The lipoprotein TssJ, part of the bacterial type VI secretion system, poses a problem of mixed chemistry. At the site considered here, aromatic and aliphatic side chains lie among amides, hydroxyls and charges, many of them on loops. A binder must cover the nonpolar surface without leaving buried polar groups short of partners.

Target sequence: MKTHSLLLYLFAALLLLSGCAGKPVDEWTGHIEPEYKKLDKQAKWEWQPASNQWQYQDVEWIPPHLPAGSTLYEPRSIAIHLKADPKLNAQLGEPRTLLLKFIQMSNPAELDNYRHSSFRLADLMAADSKQLAPDFLREGRVILSPDETKVLVFDRVKGAAYLAIFAGYFQMTNDASVRVLPIPAVTGRTLAYENKKRWWWPFARQPFKDSAVSPAGEAARLKVWLEIGEERISSLRARAF

Starting minibinder, 73 residues: MSASNISLAPLTRYLRFMLSQVSLDDLDLTEEEKARLRRAARGESLSSASDEEKEKFKRAFFKAYDQFMEKLA

Here is the predicted structure of the unmutated complex.
Amino acid sequence: MKTHSLLLYLFAALLLLSGCAGKPVDEWTGHIEPEYKKLDKQAKWEWQPASNQWQYQDVEWIPPHLPAGSTLYEPRSIAIHLKADPKLNAQLGEPRTLLLKFIQMSNPAELDNYRHSSFRLADLMAADSKQLAPDFLREGRVILSPDETKVLVFDRVKGAAYLAIFAGYFQMTNDASVRVLPIPAVTGRTLAYENKKRWWWPFARQPFKDSAVSPAGEAARLKVWLEIGEERISSLRARAF
Amino acid sequence: MSASNISLAPLTRYLRFMLSQVSLDDLDLTEEEKARLRRAARGESLSSASDEEKEKFKRAFFKAYDQFMEKLA
């Protein structure tokens, strides 16, 4: 951990200052940060892995689509709970650490050039994602240890409409190692920040500021629960708010 | 590839990835271990190697892998 980003530390300190010695941002306790607890009760979308579709409030409903490229930047809008199997990436009877890659994409079409071949997936894991396609907007790399539980919080970048997840097993396959999660739209949601506030004081004395709601809606925040098995991603649960 | 033995091709492919990110000289490896990994990365076939040579490669590889992952963390 040695050094969290200054932004993450400032947000964690402000949460603690708001009235109690709450749990640290980087410590997993079965709950994400308090703001994600509130969103969990308000979850509008639940991911259905069997059908690769979002389900809205237990009713099948086709979500509104955001215009291409309309997704705004939003800090701390993707939370991922990771749980590693004790036998994670085992080789020669020994569990091994695993490289995970998360790519935010405006369009996943170019991923088809990689996901169907273990050789091409290895190329993807080795490369800087922006060099592979203009639609691969931001990558995050995470090292996961056997039996580890970890919470990640990412900013959603402008234009991101999909979150792709890659588990860097020694021999990757599309079915075992790759998951793609579209980011659905929600209406009535206030964005966490406005671009014109980039000079505001980092202690965030102002809470997330209300902004004009787009008539087409806004991109949802994501809470993802990801279980990483011995040789495959064993479970993906997700909610969108 | 044989299910009874760990396939070496994926490991060799991953080795080339690791070497694109770090120098073996930055890892705590013996000169024999480094030489063995460099030969494998250049494409020397291990398919006809003895079981002893395959085992030495696997041990060197995983020793390097563990250190590489610590540097990425």
């Amino acid at each position: 951990m040695k050094t969290h980003s200054l932004l993450l530390y400032l947000f964690a300190a402000l949460l603690l200052l708001s009235g109690c010695a709450g749990k640290p941002v980087d410590e997993w306790t079965g709950h994400i940060e308090p703001e994600y607890k509130k969103l969990d009760k308000q979850a509008k979308w639940e991911w259905q892995p069997a059908s690769n579709q979002w389900q809205y409030q237990d009713v099948e409903w086709i979500p509104p689509h955001l215009p291409a490229g309309s997704t705004l930047y939003e800090p701390r809008s993707i939370a991922i709970h990771l749980k590693a199997d004790p036998k994670l990436n085992a080789q020669l009877g020994e569990p091994r650490t695993l490289l995970l890659k998360f790519i935010q994409m405006s369009n996943p079409a170019e991923l088809d050039n990689y996901r169907h071949s273990s050789f091409r997936l290895a190329d993807l894991m080795a490369a800087d994602s922006k060099q592979l396609a203009p639609d691969f907007l931001r990558e995050g790399r995470v090292i996961l240890s056997p039996d580890e539980t970890k919470v990640l919080v990412f900013d959603r970048v402008k234009g991101a409409a999909y979150l792709a997840i890659f588990a860097g097993y020694f021999q990757m396959t599309n079915d075992a190692s790759v998951r793609v999660l579209p980011i659905p739209a929600v209406t009535g949601r206030t964005l966490a920040y406005e671009n014109k506030k980039r000079w505001w004081w980092p202690f965030a004395r102002q809470p997330f500021k209300d902004s004009a709601v787009s008539p087409a809606g806004e991109a949802a925040r994501l809470k993802v629960w990801l279980e990483i098995g011995e040789e495959r991603i064993s479970s993906l649960r997700a909610r969108a708010f | 590839m044989s299910a009874s033995n760990i396939s070496l091709a994926p490991l060799t492919r991953y080795l080339r990835f690791m070497l694109s990110q770090v120098s073996l000289d930055d890892l705590d490896l013996t000169e024999e271990e480094k030489a063995r990994l460099r030969r494998a990365a250049r494409g020397e076939s291990l398919s006809s190697a003895s079981d002893e040579e395959k085992e030495k490669f696997k041990r060197a590889f995983f020793k390097a892998y563990d250190q590489f992952m610590e540097k990425l963390a």

Every structure and outcome here is computed, and none rests on a binding measurement.

Initially, helix 1 of the binder runs past target Q171, F119, A122 and A126, while helix 3 covers target L92, R96, T97 and I143. Both helices meet target F170. Each trial mutates the parent sequence, meaning the best binder so far.

## Trial 1: A73→Q

Predicted binding strength for A73→Q is higher than for the starting sequence. Alanine, at the binder's C-terminus, only grazes target I143, whereas glutamine rests against it. The longer side chain probably covers more nonpolar surface while leaving its amide accessible. Q73 enters the parent sequence.

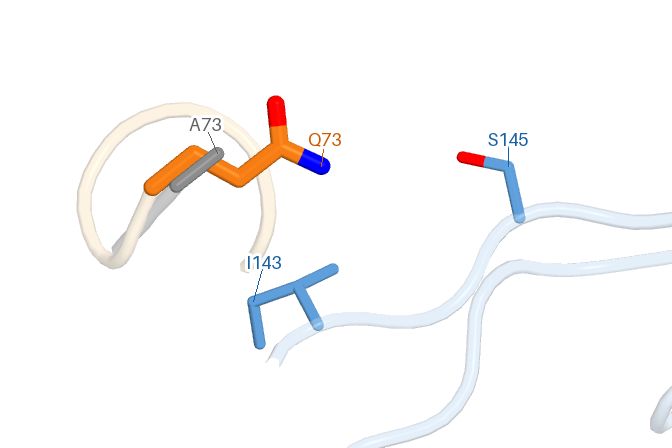
A73→Q beside target I143 and S145, with the old side chain gray, the new one orange and target residues blue. These views use one predicted model apiece and draw its polar contacts as dashes; the text counts only contacts that most of the models share.

## Trial 2: L11→Y and Y14→W

For L11→Y with Y14→W, the predicted consequence for complex formation is a loss. Both helix 1 positions keep their contact with target F170. Y11 adds a hydrogen bond to target Q91, and W14 reaches target L99. These added contacts do not explain the decline, although two enlarged side chains may crowd each other. Neither mutation is kept.

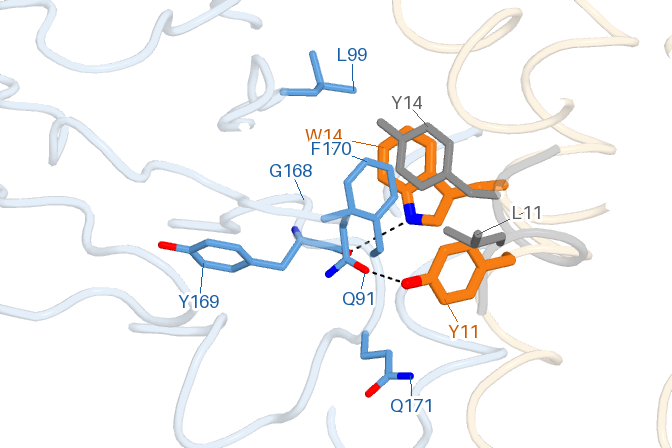
L11→Y and Y14→W near target Q91, L99 and F170.

## Trial 3: P10→G and R13→A

P10→G with R13→A is expected to be strongly detrimental to binding. In the parent sequence, P10 lies against target Q171, and R13 against target F119 and A122. The variant has no reliable placement and is discarded. Both mutations remove contact surface, and glycine may loosen helix 1, but their effects cannot be separated.

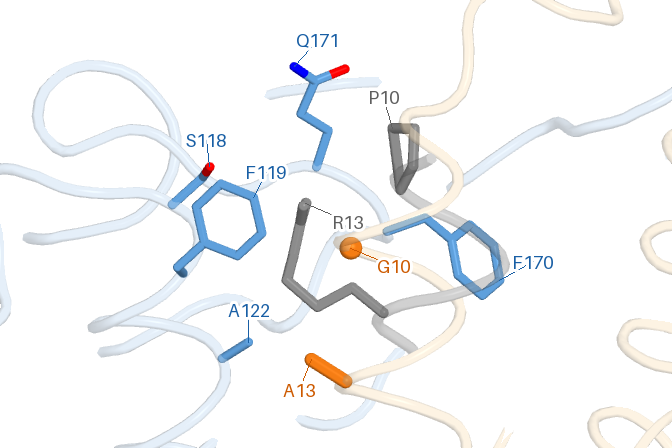
P10→G and R13→A near target F119, A122 and Q171.

## Trial 4: L11→T, Y65→F and D66→Y

L11→T, Y65→F and D66→Y together read as a large loss in predicted affinity. Binder L11 and Y65 ordinarily touch target F170, Y65 hydrogen-bonds to target N89 and the T97 backbone, and D66 forms a salt bridge with target R96. No dependable complex emerges, plausibly because helix 3 loses both a hydroxyl and a charge while position 11 loses nonpolar surface. The parent sequence stands.

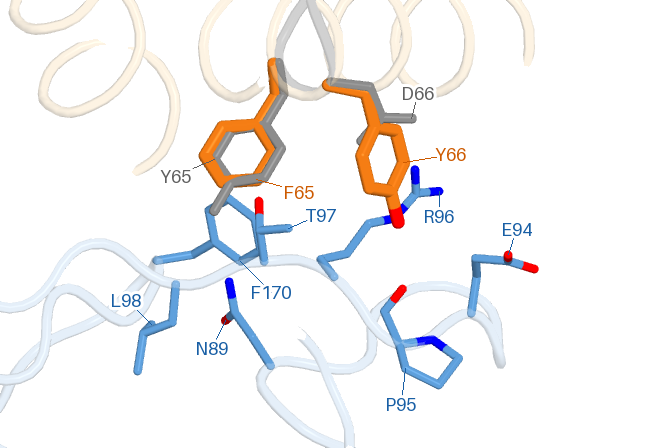
Y65→F and D66→Y, overlaid on the parent's pose, near target N89, R96 and T97.

## Trial 5: F17→V and Y65→S

Computed binding strength with F17→V and Y65→S is far below that of the parent sequence. The F17 ring on helix 1 spans target L99 and A126, a reach that valine lacks. Serine keeps a hydroxyl at position 65 but is probably too short to deliver it to tyrosine's partners. The variant cannot be positioned with confidence and is dropped.

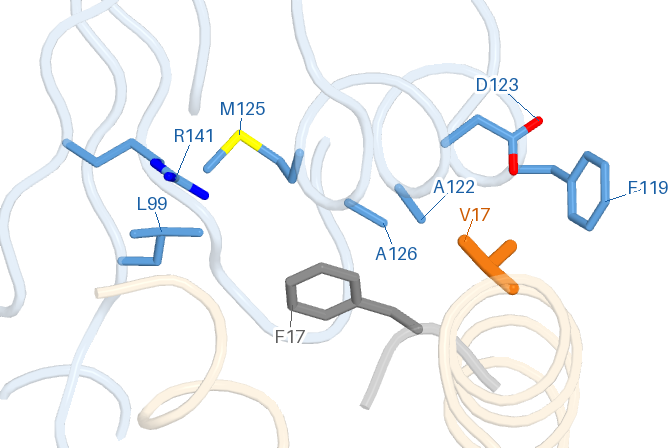
F17→V near target L99, M125 and A126.

## Trial 6: S20→Y and M69→F

The modelled effect of S20→Y with M69→F on complex formation is a large loss. Binder S20 has no persistent partner, while M69, on helix 3, nestles among target T97, L98, L99 and I143. A rigid ring may fit there less well than flexible methionine, or Y20 may interfere. The bound geometry is too uncertain to decide, and neither is retained.

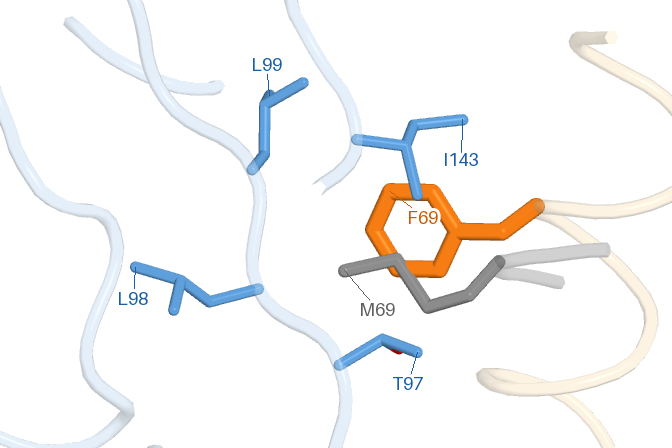
M69→F among target T97, L98, L99 and I143.

## Trial 7: R13→Y, Q21→F and Y65→R

R13→Y, Q21→F and Y65→R are jointly predicted to harm binding severely. In the parent sequence, Q21 merely brushes target A126, but R13 covers target F119 and A122, and Y65 meets target F170. Arginine at position 65 removes a ring and may bring like charge near target R96. Without a trustworthy complex this remains conjecture, and the set is rejected.

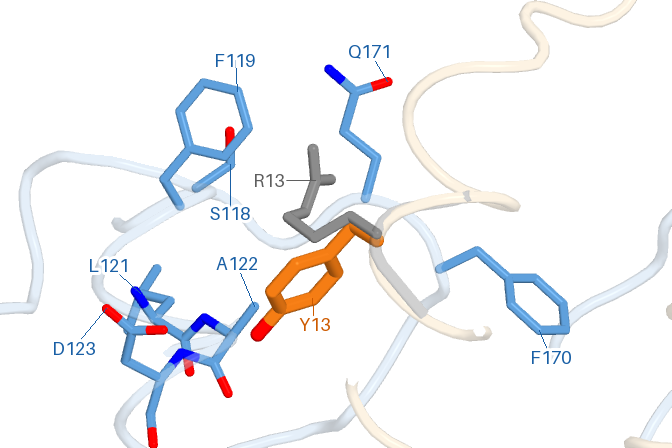
R13→Y, overlaid on the parent's pose, near target F119, A122 and D123.

## Trial 8: I6→V and Y65→M

The reading for I6→V with Y65→M is a steep fall in expected affinity. Valine shortens the helix 1 side chain that touches target Q91. Methionine stays hydrophobic but cannot reproduce the hydrogen bonds of Y65, suggesting that nonpolar bulk alone is insufficient there, though V6 may contribute. No convincing arrangement appears, and the parent sequence is unchanged.

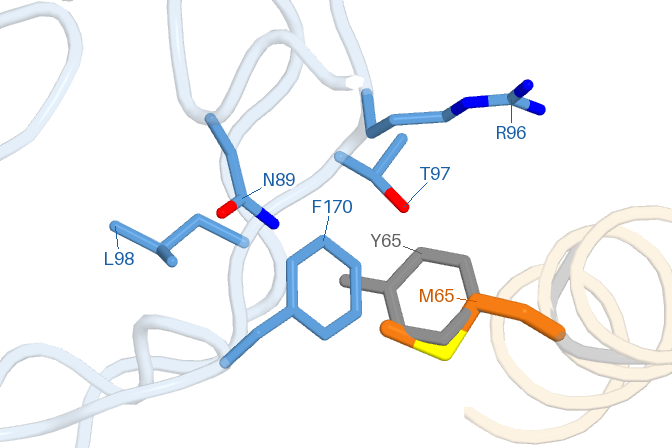
Y65→M near target N89, T97 and F170.

## Trial 9: Y14→L, F17→T and K58→L

With Y14→L, F17→T and K58→L, modelled binding is weaker than for the parent sequence. L14 still meets target F170, but T17 keeps only target A126, giving up L99, and L58 on helix 3 scarcely reaches target L92. The binder shifts, bringing A9 onto target F119 and parting Y65 from target N89. Thinner hydrophobic coverage is a plausible cause. None of the three is kept.

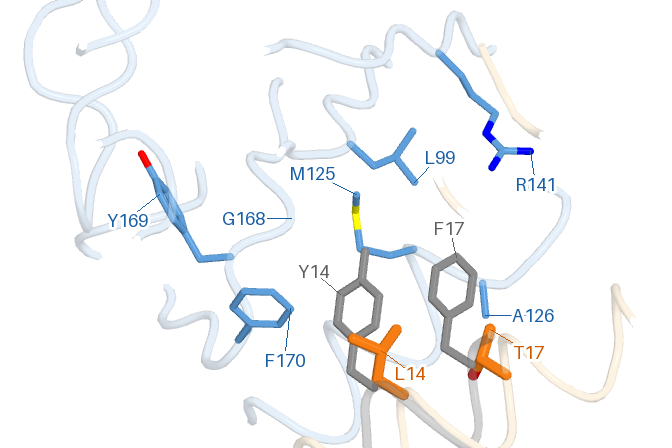
Y14→L and F17→T near target L99, A126 and F170.

## Trial 10: R13→I

R13→I alone brings a predicted loss in complex formation. Isoleucine preserves contact with target F119 and A122, and binder A9 also reaches F119. Elsewhere, Y14 leaves target F170, K58 leaves target L92, and Y65 loses its bond to target N89. A branched, nonpolar residue here seems to alter how both helices sit, even with its own partners intact. The parent sequence retains R13.

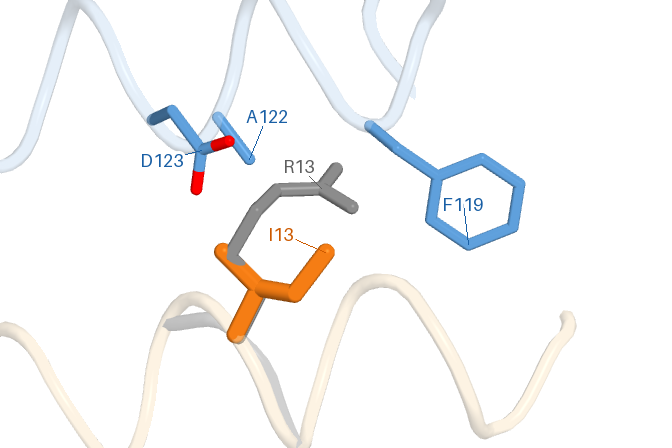
R13→I near target F119, A122 and D123, with the old binder overlaid on the new pose.

## Trial 11: I6→L, R13→E and K58→R

Relative to the parent sequence, I6→L, R13→E and K58→R are expected to be highly unfavorable for binding. The mutations at 6 and 58, facing target Q91 and L92 respectively, are conservative. Glutamate at 13 reverses a charge beside target F119 and might be repelled by target D123. No secure placement is available to check this, and the variant is set aside.

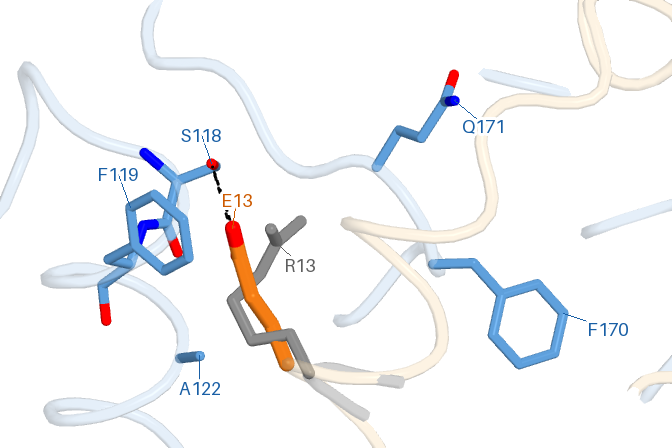
R13→E near target S118, F119 and A122.

## Trial 12: I6→K and Y65→W

I6→K with Y65→W reads as a loss in computed affinity. K6 gives up target Q91 and finds no stable partner. W65 still contacts target F170 but makes neither of tyrosine's hydrogen bonds. As the binder moves, Y14 gains target A122 and M69 loses target T97. A larger ring apparently does only part of tyrosine's job, although lysine may share the cost. Both are dropped.

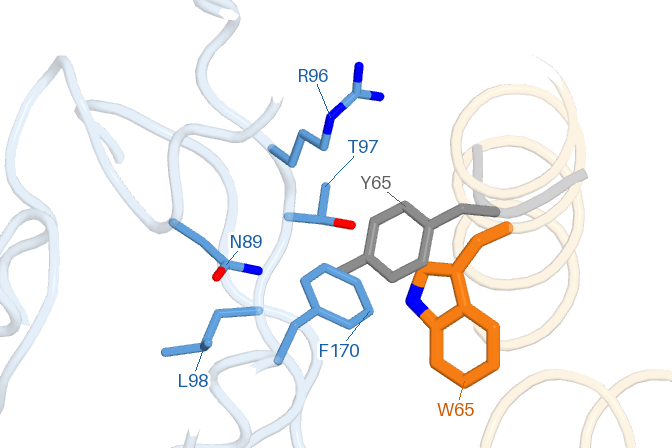
Y65→W near target N89, T97 and F170.

## Trial 13: P10→Q, R13→H and Y14→N

Predicted binding strength with P10→Q, R13→H and Y14→N is far higher than for the parent sequence. Three helix 1 positions that offered only packing now form hydrogen bonds. Q10 bonds to target S118 and lies against F119 and Q171. H13 stays on target F119 and bonds to its backbone and to D123. N14 exchanges packing on target F170 for a bond to its backbone.

The binder resettles: I6 reaches target Q171, the S7 backbone bonds to that same residue, and A9 meets target F119. Meanwhile L11 leaves target F170, K58 leaves target L92, and Y65 releases target N89, so those contacts appear dispensable in this arrangement. Well-matched polar groups probably account for the gain, though no single mutation can be credited. All three enter the parent sequence.

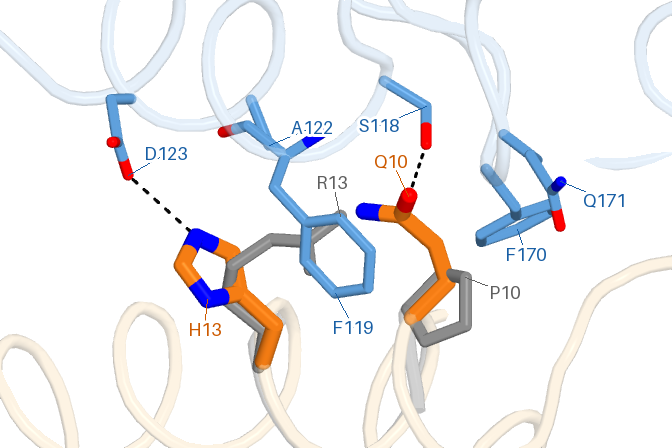
P10→Q and R13→H near target S118, F119 and D123, with the old binder overlaid on the new pose.

## Trial 14: I6→L, H13→Y and N14→F

For I6→L, H13→Y and N14→F, the computed consequence for complex formation is a large loss. L6 keeps target Q91 and F170 but loses Q171. Y13 still bonds to target D123, though not to the F119 backbone, and F14 has no lasting contact. The S7 bond to target Q171 and the packing of Q10 on target S118 also disappear. Bulkier rings seem unable to replace the backbone hydrogen bonds, and the parent sequence stands.

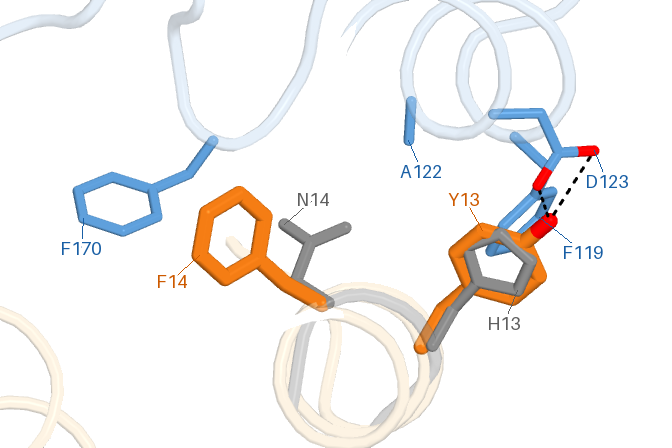
H13→Y and N14→F near target F119, D123 and F170.

## Trial 15: I6→R and S7→F

I6→R with S7→F is predicted to benefit binding. R6 only skims target Q171, while F7 takes over isoleucine's former partners, target Q91, F170 and Q171, in place of serine's backbone bond. Q10 adds a bond to the target S118 backbone, L11 regains target F170, and A9 leaves target F119. The patch may be better covered by a ring from position 7, but the mutations are not tested separately. Both are kept.

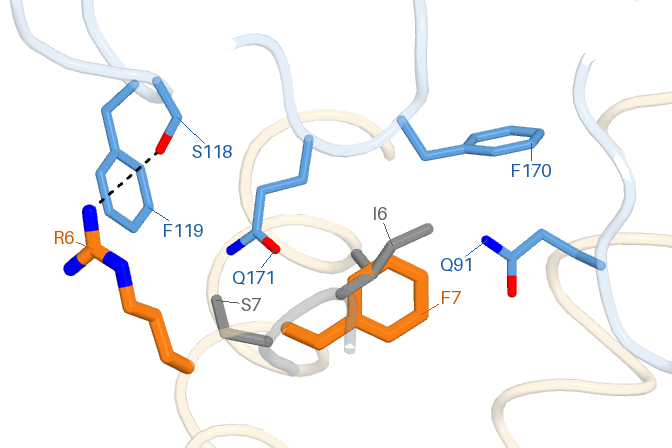
I6→R and S7→F near target Q91, F170 and Q171, with the old binder overlaid on the new pose.

## What the site asks of a binder

The best design comes from trial 15 and carries I6→R, S7→F, P10→Q, R13→H, Y14→N and A73→Q. It is predicted to bind far better than the starting sequence, through a confidently modelled interface.

Final sequence: MSASNRFLAQLTHNLRFMLSQVSLDDLDLTEEEKARLRRAARGESLSSASDEEKEKFKRAFFKAYDQFMEKLQ

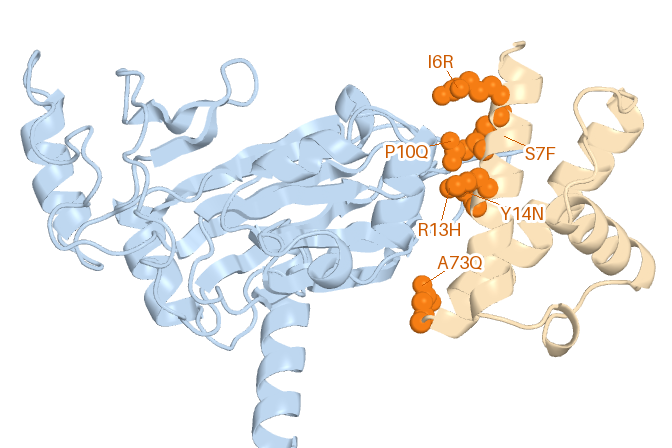
The final complex, with the target pale blue, the binder pale orange and side chains that differ from the start as orange spheres.

The predictions favor a hydrophobic collar around target F170, supplied by binder F7, L11, F61, F62 and Y65. Beside it, they favor hydrogen-bonding side chains on helix 1: Q10 for target S118, H13 for target D123 and the F119 backbone, and N14 for the target F170 backbone. Farther out, F17 covers target A126, D66 pairs with target R96, and M69, L72 and Q73 gather around target I143, with Q73 also bonding to target S145.

Tyrosine seems to suit position 65 by combining a ring with a hydroxyl that reaches the target T97 backbone. Every replacement fares worse, though always alongside other mutations. The predictions disfavor isoleucine at 13 and, in combinations, smaller residues at 17, phenylalanine at 69 and more hydrophobic replacements at 14. Overall, they reward keeping the nonpolar patches covered while pairing the polar groups at their edges, backbone included.